An arginine stood on a helix of our target, a cyanobacterial FAS1 domain-containing protein, with an aspartate and a glutamine for neighbours. We'll follow a nanobody modelled against that site. Every structure and outcome here was predicted by computer, and none was checked at the bench.

Here is the target: MAIMRSSKTKQWMVGFASVGAAALLAACGASEPTVETEAGQAPTTTEESATDPMAGGDTMAEGDTVVDVAASDEDFSILVEAIEAADLTETLSASGPVTVFAPTNEAFEALPEGTLDELLLPENQDLLRQVLTYHVLQDEVPAAEVTTGEVPTAAGTPVSIQVDDATGEVMVNEAMVVTPDIQASNGVIHAIDAVILPPGLTL

And here is the starting binder: EVQLVESGGGLVQPGRSLTLSCAASGFTFRIFLMGWYRQAPGKQRELVAAIIGGYTLYADSVKGRFTISRDNAKNSIYLQMNSLRPEDTALYYCAARILDDIFPFYWGQGTQVTVSS

Folding the sequences together gives this model.
Amino acid sequence: MAIMRSSKTKQWMVGFASVGAAALLAACGASEPTVETEAGQAPTTTEESATDPMAGGDTMAEGDTVVDVAASDEDFSILVEAIEAADLTETLSASGPVTVFAPTNEAFEALPEGTLDELLLPENQDLLRQVLTYHVLQDEVPAAEVTTGEVPTAAGTPVSIQVDDATGEVMVNEAMVVTPDIQASNGVIHAIDAVILPPGLTL
Amino acid sequence: EVQLVESGGGLVQPGRSLTLSCAASGFTFRIFLMGWYRQAPGKQRELVAAIIGGYTLYADSVKGRFTISRDNAKNSIYLQMNSLRPEDTALYYCAARILDDIFPFYWGQGTQVTVSS
Repeated sequence: MAIMRSSKTKQWMVGFASVGAAALLAACGASEPTVETEAGQAPTTTEESATDPMAGGDTMAEGDTVVDVAASDEDFSILVEAIEAADLTETLSASGPVTVFAPTNEAFEALPEGTLDELLLPENQDLLRQVLTYHVLQDEVPAAEVTTGEVPTAAGTPVSIQVDDATGEVMVNEAMVVTPDIQASNGVIHAIDAVILPPGLTL
Repeated sequence: EVQLVESGGGLVQPGRSLTLSCAASGFTFRIFLMGWYRQAPGKQRELVAAIIGGYTLYADSVKGRFTISRDNAKNSIYLQMNSLRPEDTALYYCAARILDDIFPFYWGQGTQVTVSS
């Protein structure tokens, strides 16, 4: 009997090649410093190489939207896949200001077995859009501004917010905000520990 | 021009039934959601029932009493409301969402449903 699941995460060992060793000279590379030495009068390095447009192209656009920020974090890779499957990448990047309650990969993995695969089927794209937009507020709401109550979502059905006055913990329906206030150019992301579903939807 | 036209509201006694209708016209993109929302005085507009692709969605408060259906040939949806209660009293809106953006809902003007003795 394959004790599967665990092995699947073997993800392998893939990253295995990460042999940090990459021996890659990473190390000294930059070192040091070597550079500094010869420059003596090193050109006032105030002008960092970062002036290289290539390096600045995307990063300095400061236009890192909620989608860009999520895509740069491995813990949201399933969310990003879902956004792409729903064809919402451009829409969420162009929208603002927004708040996204972003389920982590662990939150998606807590769904009943097969549920995520079903949502990602092409014939369920409309349903996936509705589920994803339930995670979106059409206003920028930092954690400090969140209050207990019902809040409208882009899905047209509200979420129920509960704020524990003693601890400051925020619940969105039955999901807990685990990392609040991840900033983006068009809004804010709050990581949550469970996928929230519109009321009445059963997968 | 995009239009959503509701009909079928009215005054009824508790326990009776009504059927609401909504016809959509003028949409140039595929409508991926059509549904019914309602707003009682002093409350936020809330979902009642919707058809999203091949799925139906109902608010818990209406499950078992209301049925949404769709006639694609007429580009219309219906809400059969059975066993009506005074708390179902609200202005009922037809709503639609289209494929190319997620933020504007298209709304009808609403039809009043009043349930009282």

We'll number each chain sequentially, without an antibody scheme, and mutations always belong to the binder. Our arginine was target Arg129, and its neighbours were Asp126 and Gln130. All three binding loops, CDR1, CDR2 and CDR3, reached their helix.

The first trial, Tyr55 to Ser in CDR2 with Phe103 to Gln in CDR3, was predicted to make the binder hold the target less avidly. Tyr55 had hydrogen-bonded to target Glu118 and Asn124, while Phe103 lay against target Ser95, Val136, Gln138 and Ala154. With both rings replaced by smaller polar groups, the binder could not be placed reliably, and either loss could have been responsible.

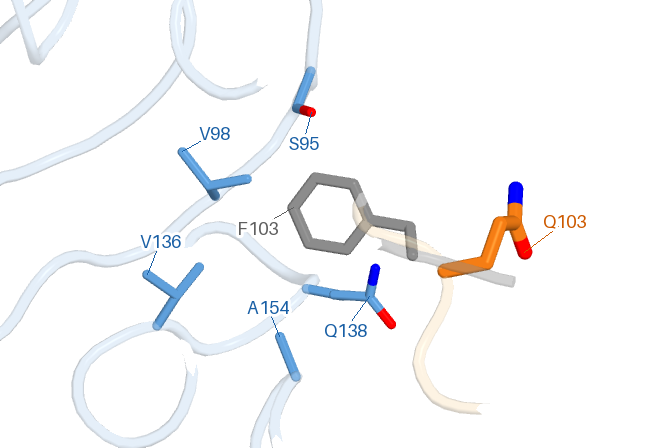
Phe103 to Gln near target Ser95, Val136, Gln138 and Ala154, with the old side chain gray, the new one orange and the target blue. In every panel, a dashed line is a polar contact in that particular model; the discussion ignores those that don't recur across predictions.

Ile52 to Ala with Leu57 to Ile, both in CDR2, severely impaired predicted binding. Ile52 had rested on target Asp126 and Gln130, and Leu57 on target Gly200 and Leu201. Alanine may have left a gap against the helix, but there was no dependable model of the complex to confirm it.

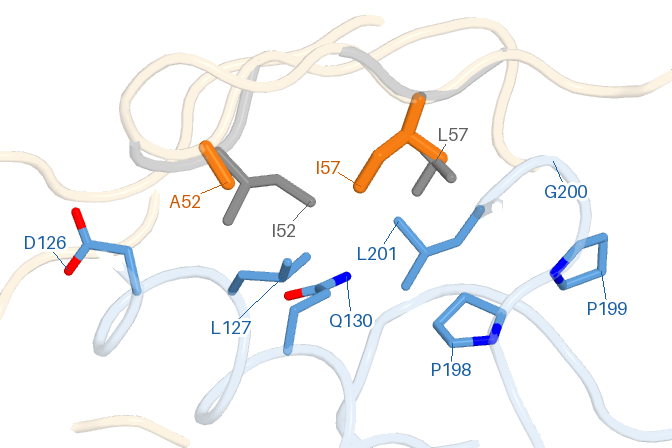
Ile52 to Ala and Leu57 to Ile, overlaid on the earlier pose, with target Asp126, Gln130, Gly200 and Leu201.

The variant with Gly53 to Asp in CDR2 and Asp100 to Leu in CDR3 was expected to bind much worse. Gly53 had grazed target Asp126, and Asp100 had no lasting partner. The new binding geometry was uncertain, so repulsion between aspartates was only a plausible guess. The starting design stayed in place.

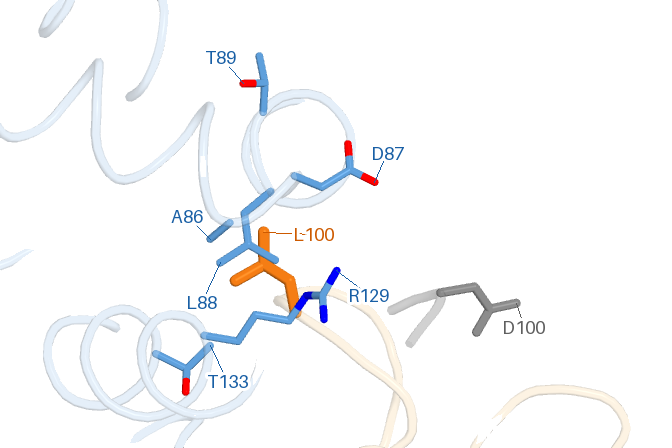
Asp100 to Leu, overlaid on the earlier pose, with target Asp87, Leu88 and Arg129.

Leu33 to Tyr, in CDR1, greatly enhanced predicted affinity. Leucine had only brushed target Gln130, whereas tyrosine settled against it, and the binder's framework residue Leu47 gained contact with target Thr157. The longer, flat side chain presumably filled space that leucine left open. This became the best design so far.

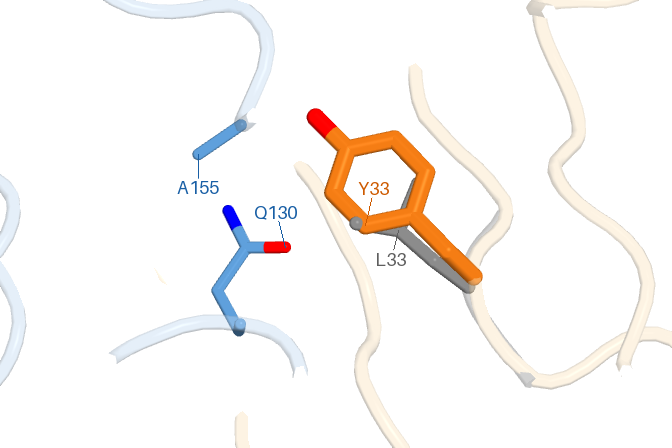
Leu33 to Tyr beside target Gln130 and Ala155.

Applied to that design, Ile102 to Asp in CDR3 strongly disfavored modelled binding. Isoleucine had leaned on target Leu88, but aspartate merely skimmed target Ser95 and Gln138. A carboxylate is costly to strip of water, which likely made it a poor partner for leucine.

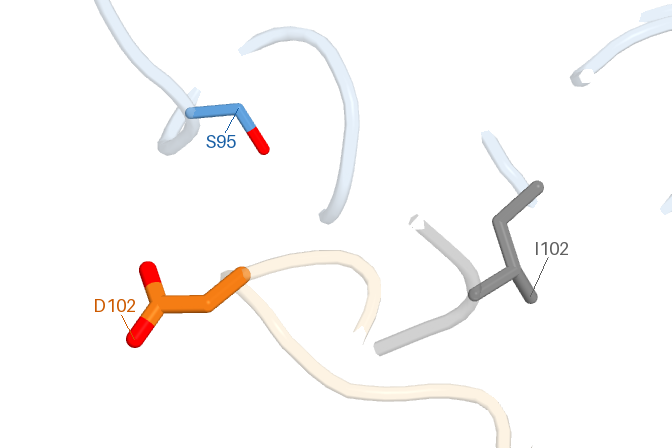
Ile102 to Asp near target Ser95, with the old binder overlaid on the new pose.

Tyr55 to His and Phe103 to Tyr, within the binding loops, were predicted to weaken binding sharply. His55 kept contact with target Leu127 but lost the hydrogen bond to Asn124. Phe103 had nestled among target Thr91, Leu92, Ser95, Thr133, Gln138 and Ala154, while Tyr103 found no stable contact. Binder Leu47 and Ile102 also lost their partners. Perhaps the pocket could not accommodate a hydroxyl, though this trial did not separate the mutations.

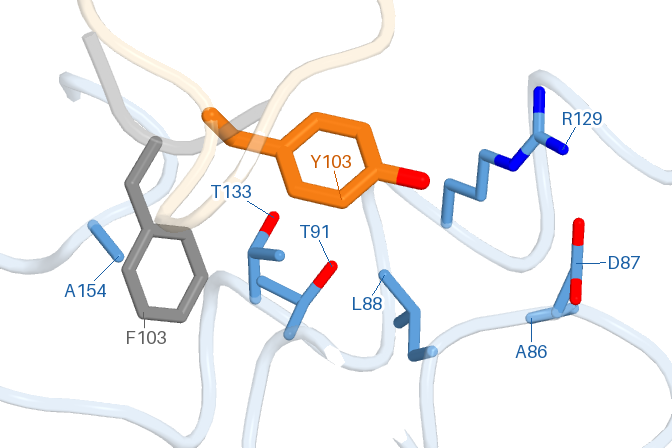
Phe103 to Tyr with target Leu88, Thr91, Thr133 and Ala154.

With Phe32 to Tyr in CDR1 and Phe105 to Asp in CDR3, the binder was expected to bind far less avidly. Phe32 had covered target Asp126 and Arg129, and Phe105 had covered target Ala155 and Gly156. No trustworthy arrangement emerged for the variant. A charge seemed ill suited to that alanine and glycine surface, but the new hydroxyl could also have mattered.

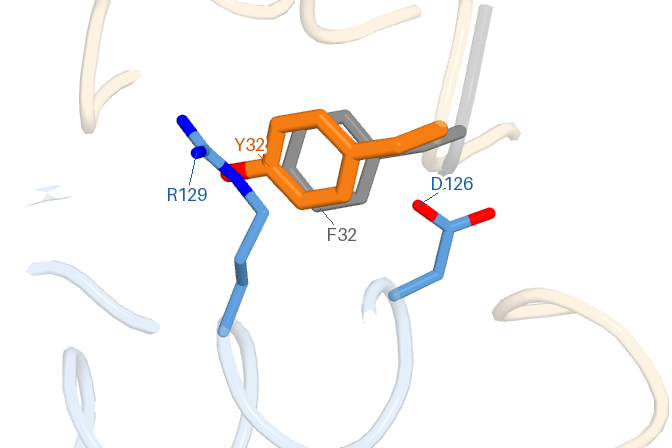
Phe32 to Tyr beside target Asp126 and Arg129.

Gly53 to Arg, in CDR2, impaired modelled binding. Where glycine had hardly reached target Asp126, arginine lay along target Glu123 and hydrogen-bonded to its backbone. Binder Ile102 gained target Thr133, but binder Phe32 lost target Arg129. The added contacts apparently did not repay the disturbance, and Leu33 to Tyr remained the only mutation kept.

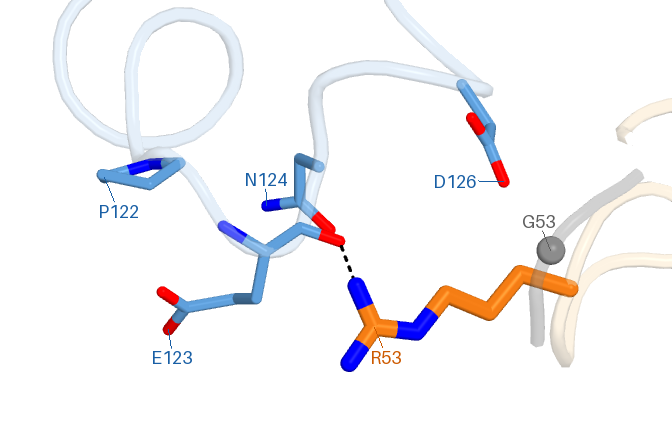
Gly53 to Arg with target Glu123, Asn124 and Asp126.

The variant with Leu57 to Ile in CDR2 and Leu99 to Asp in CDR3 was predicted to bind better. As the binder shifted, Ile57 sat against target Gly200 and Leu201, where leucine had only skirted Pro199 and Gly200. Asp99 turned a packing contact with target Arg129 into a salt bridge, despite the like charge of target Asp126 nearby. Binder Ile102 reached that arginine too. Either closer packing or charge pairing could have helped, and both mutations entered the best design so far.

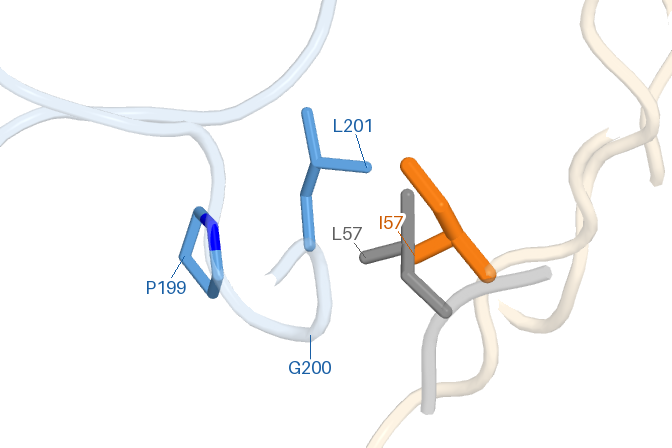
Leu57 to Ile beside target Pro199, Gly200 and Leu201.

Tyr55 to Phe in CDR2 with Arg97 to Gln in CDR3 greatly reduced computed affinity. Either ring at position 55 met target Leu127. Arg97, however, had hydrogen-bonded to target Gln130 and Thr133, while glutamine bonded only to the backbone of target Ala154. The binder moved, making new contacts but losing those with target Leu88 and Thr157. Losing arginine's reach to the helix seemed the likelier cause.

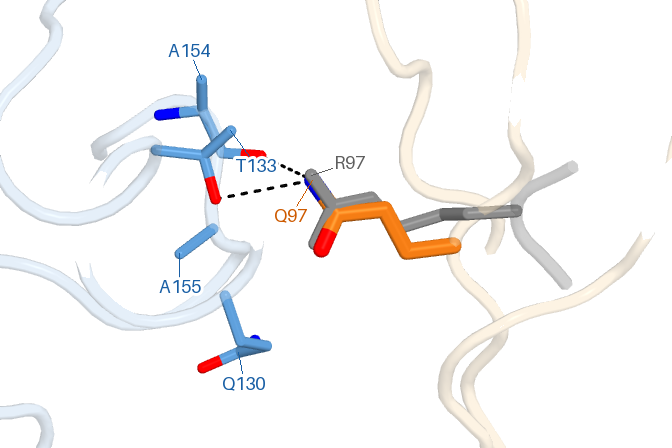
Arg97 to Gln with target Gln130, Thr133 and Ala154.

Applied to the best design so far, Ile98 to Thr and Pro104 to Lys, both in CDR3, favored predicted binding. Neither position held a persistent contact before or after, so although the pose shifted, the contacts did not explain the gain. Both mutations were carried forward.

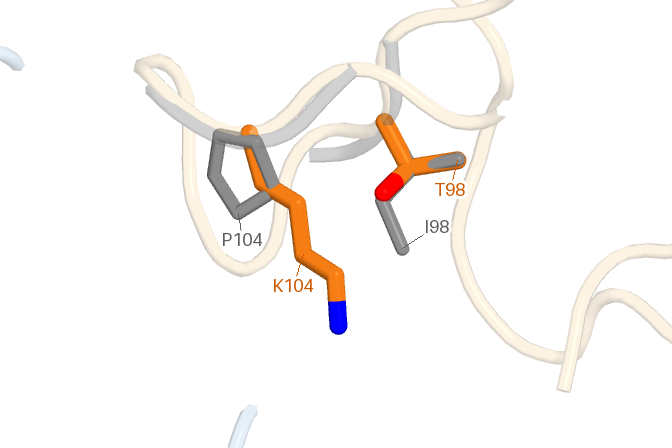
Ile98 to Thr and Pro104 to Lys, with the old binder overlaid on the new pose and no target residue near enough to draw.

Tyr55 to Arg and Ile102 to Leu, within the binding loops, had a roughly neutral influence on modelled binding. Arg55 kept contact with target Leu127, gave up Asn124 and Leu203, and hydrogen-bonded to the backbone of Thr202. Leu102 met target Leu88 and Arg129 just as isoleucine had, as you might expect of a similar hydrophobic side chain. The pair was not kept.

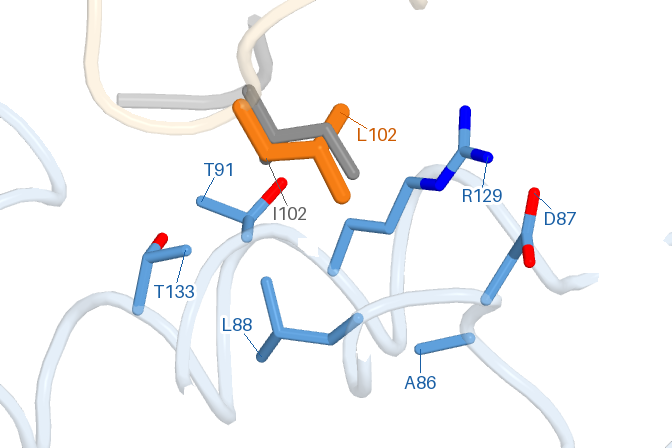
Ile102 to Leu with target Leu88, Thr91 and Arg129.

With Arg97 to Leu and Asp99 to Ser, both in CDR3, the binder was predicted to bind much less avidly. Leucine could not replace arginine's hydrogen bonds to target Gln130, Thr133 and the Ala154 backbone. Ser99 bonded to target Arg129 through its own backbone, but the salt bridge was gone and the binder shifted. Losing these polar links together plausibly outweighed the contacts gained elsewhere.

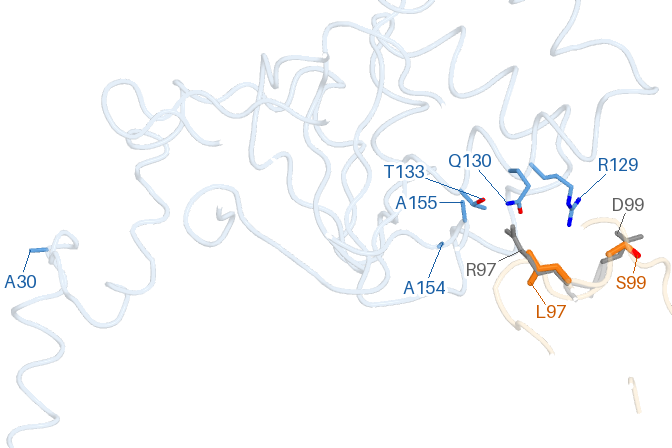
Arg97 to Leu and Asp99 to Ser with target Arg129, Gln130, Thr133 and Ala154.

Gly54 to Leu in CDR2 with Asp99 to Tyr in CDR3 impaired computed binding. Position 54 had no regular partner in either form. Tyr99 lay against target Gln125 and Arg129 and hydrogen-bonded to both, in a shifted pose without the salt bridge. Charge pairing may have been worth more, though replacing a flexible glycine could also have strained CDR2.

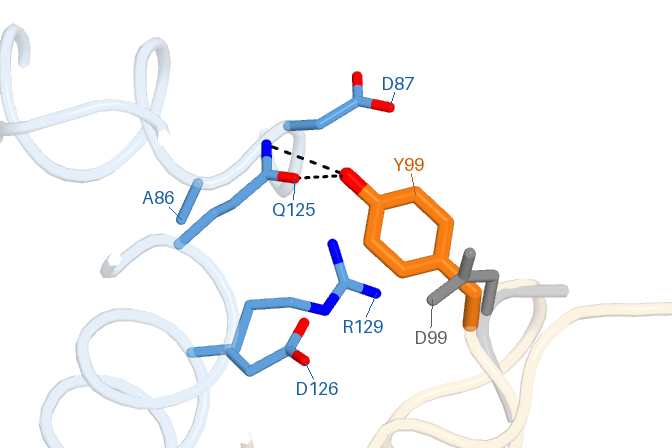
Asp99 to Tyr with target Gln125, Asp126 and Arg129, the old binder overlaid on the new pose.

The variant with Arg30 to Phe in CDR1 and Phe105 to Val in CDR3 was expected to bind far worse. Arg30's salt bridge to target Asp126 gave way to a glancing touch. Valine scarcely reached target Ala154 and Gly156, where the ring had covered Ala155 and Gly156. The binder moved and its Asp99 salt bridge broke too, so both charge and shape may have suffered.

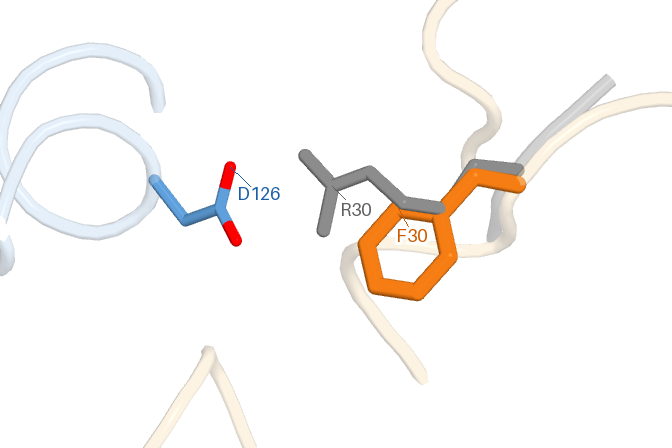
Arg30 to Phe near target Asp126, with the old binder overlaid on the new pose.

Tyr55 to Leu with Ala59 to Ile, both in CDR2, was about neutral for predicted affinity. In a shifted pose, Leu55 kept target Leu127 but lost Asn124 and Leu203, while position 59 still had no consistent partner. Tyrosine's hydrogen bond therefore looked dispensable. Neither mutation was kept.

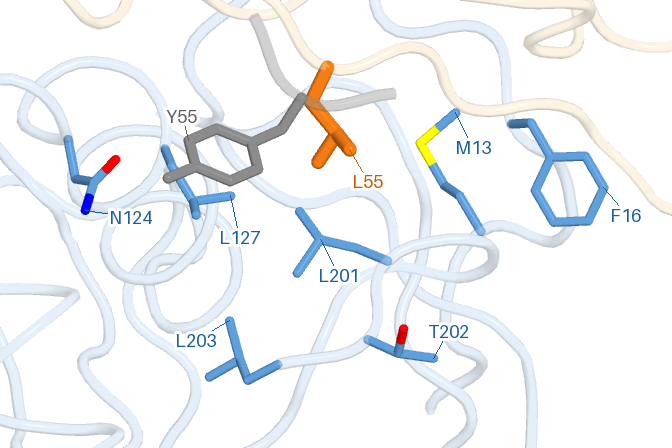
Tyr55 to Leu with target Asn124, Leu127 and Leu203.

So the best design overall carried Leu33 to Tyr, Leu57 to Ile, Ile98 to Thr, Leu99 to Asp and Pro104 to Lys. It was predicted to bind far better than the start, with a confidently modelled interface.

Here is its sequence: EVQLVESGGGLVQPGRSLTLSCAASGFTFRIFYMGWYRQAPGKQRELVAAIIGGYTIYADSVKGRFTISRDNAKNSIYLQMNSLRPEDTALYYCAARTDDDIFKFYWGQGTQVTVSS

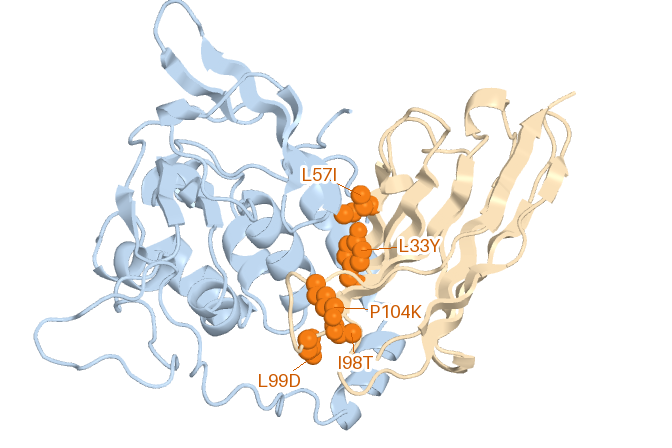
The whole final complex, with the target pale blue, the binder pale orange and side chains that differ from the start as orange spheres.

What, then, did this target want? Along its helix, the predictions favored binder Tyr33 against target Gln130, the only gain traced to a single mutation. They also favored complementary polar partners: binder Arg97 for target Gln130 and Thr133, binder Asp99 for target Arg129, and binder Arg30 for target Asp126.

Around those, the favored design placed hydrophobic side chains: Phe103 in the pocket by target Leu92, Phe105 over target Ala155 and Gly156, and Ile102 against target Leu88, where leucine also seemed acceptable. Binder Phe32, Leu47, Ile52 and Ile57 completed the packing, and position 55 appeared to tolerate arginine or leucine.

The predictions argued against aspartate at binder position 102 and arginine in place of Gly53. More tentatively, because those mutations came in pairs, they argued against making Phe103 polar, shrinking Ile52 or Phe105, and removing the binder's charges at positions 30, 97 and 99.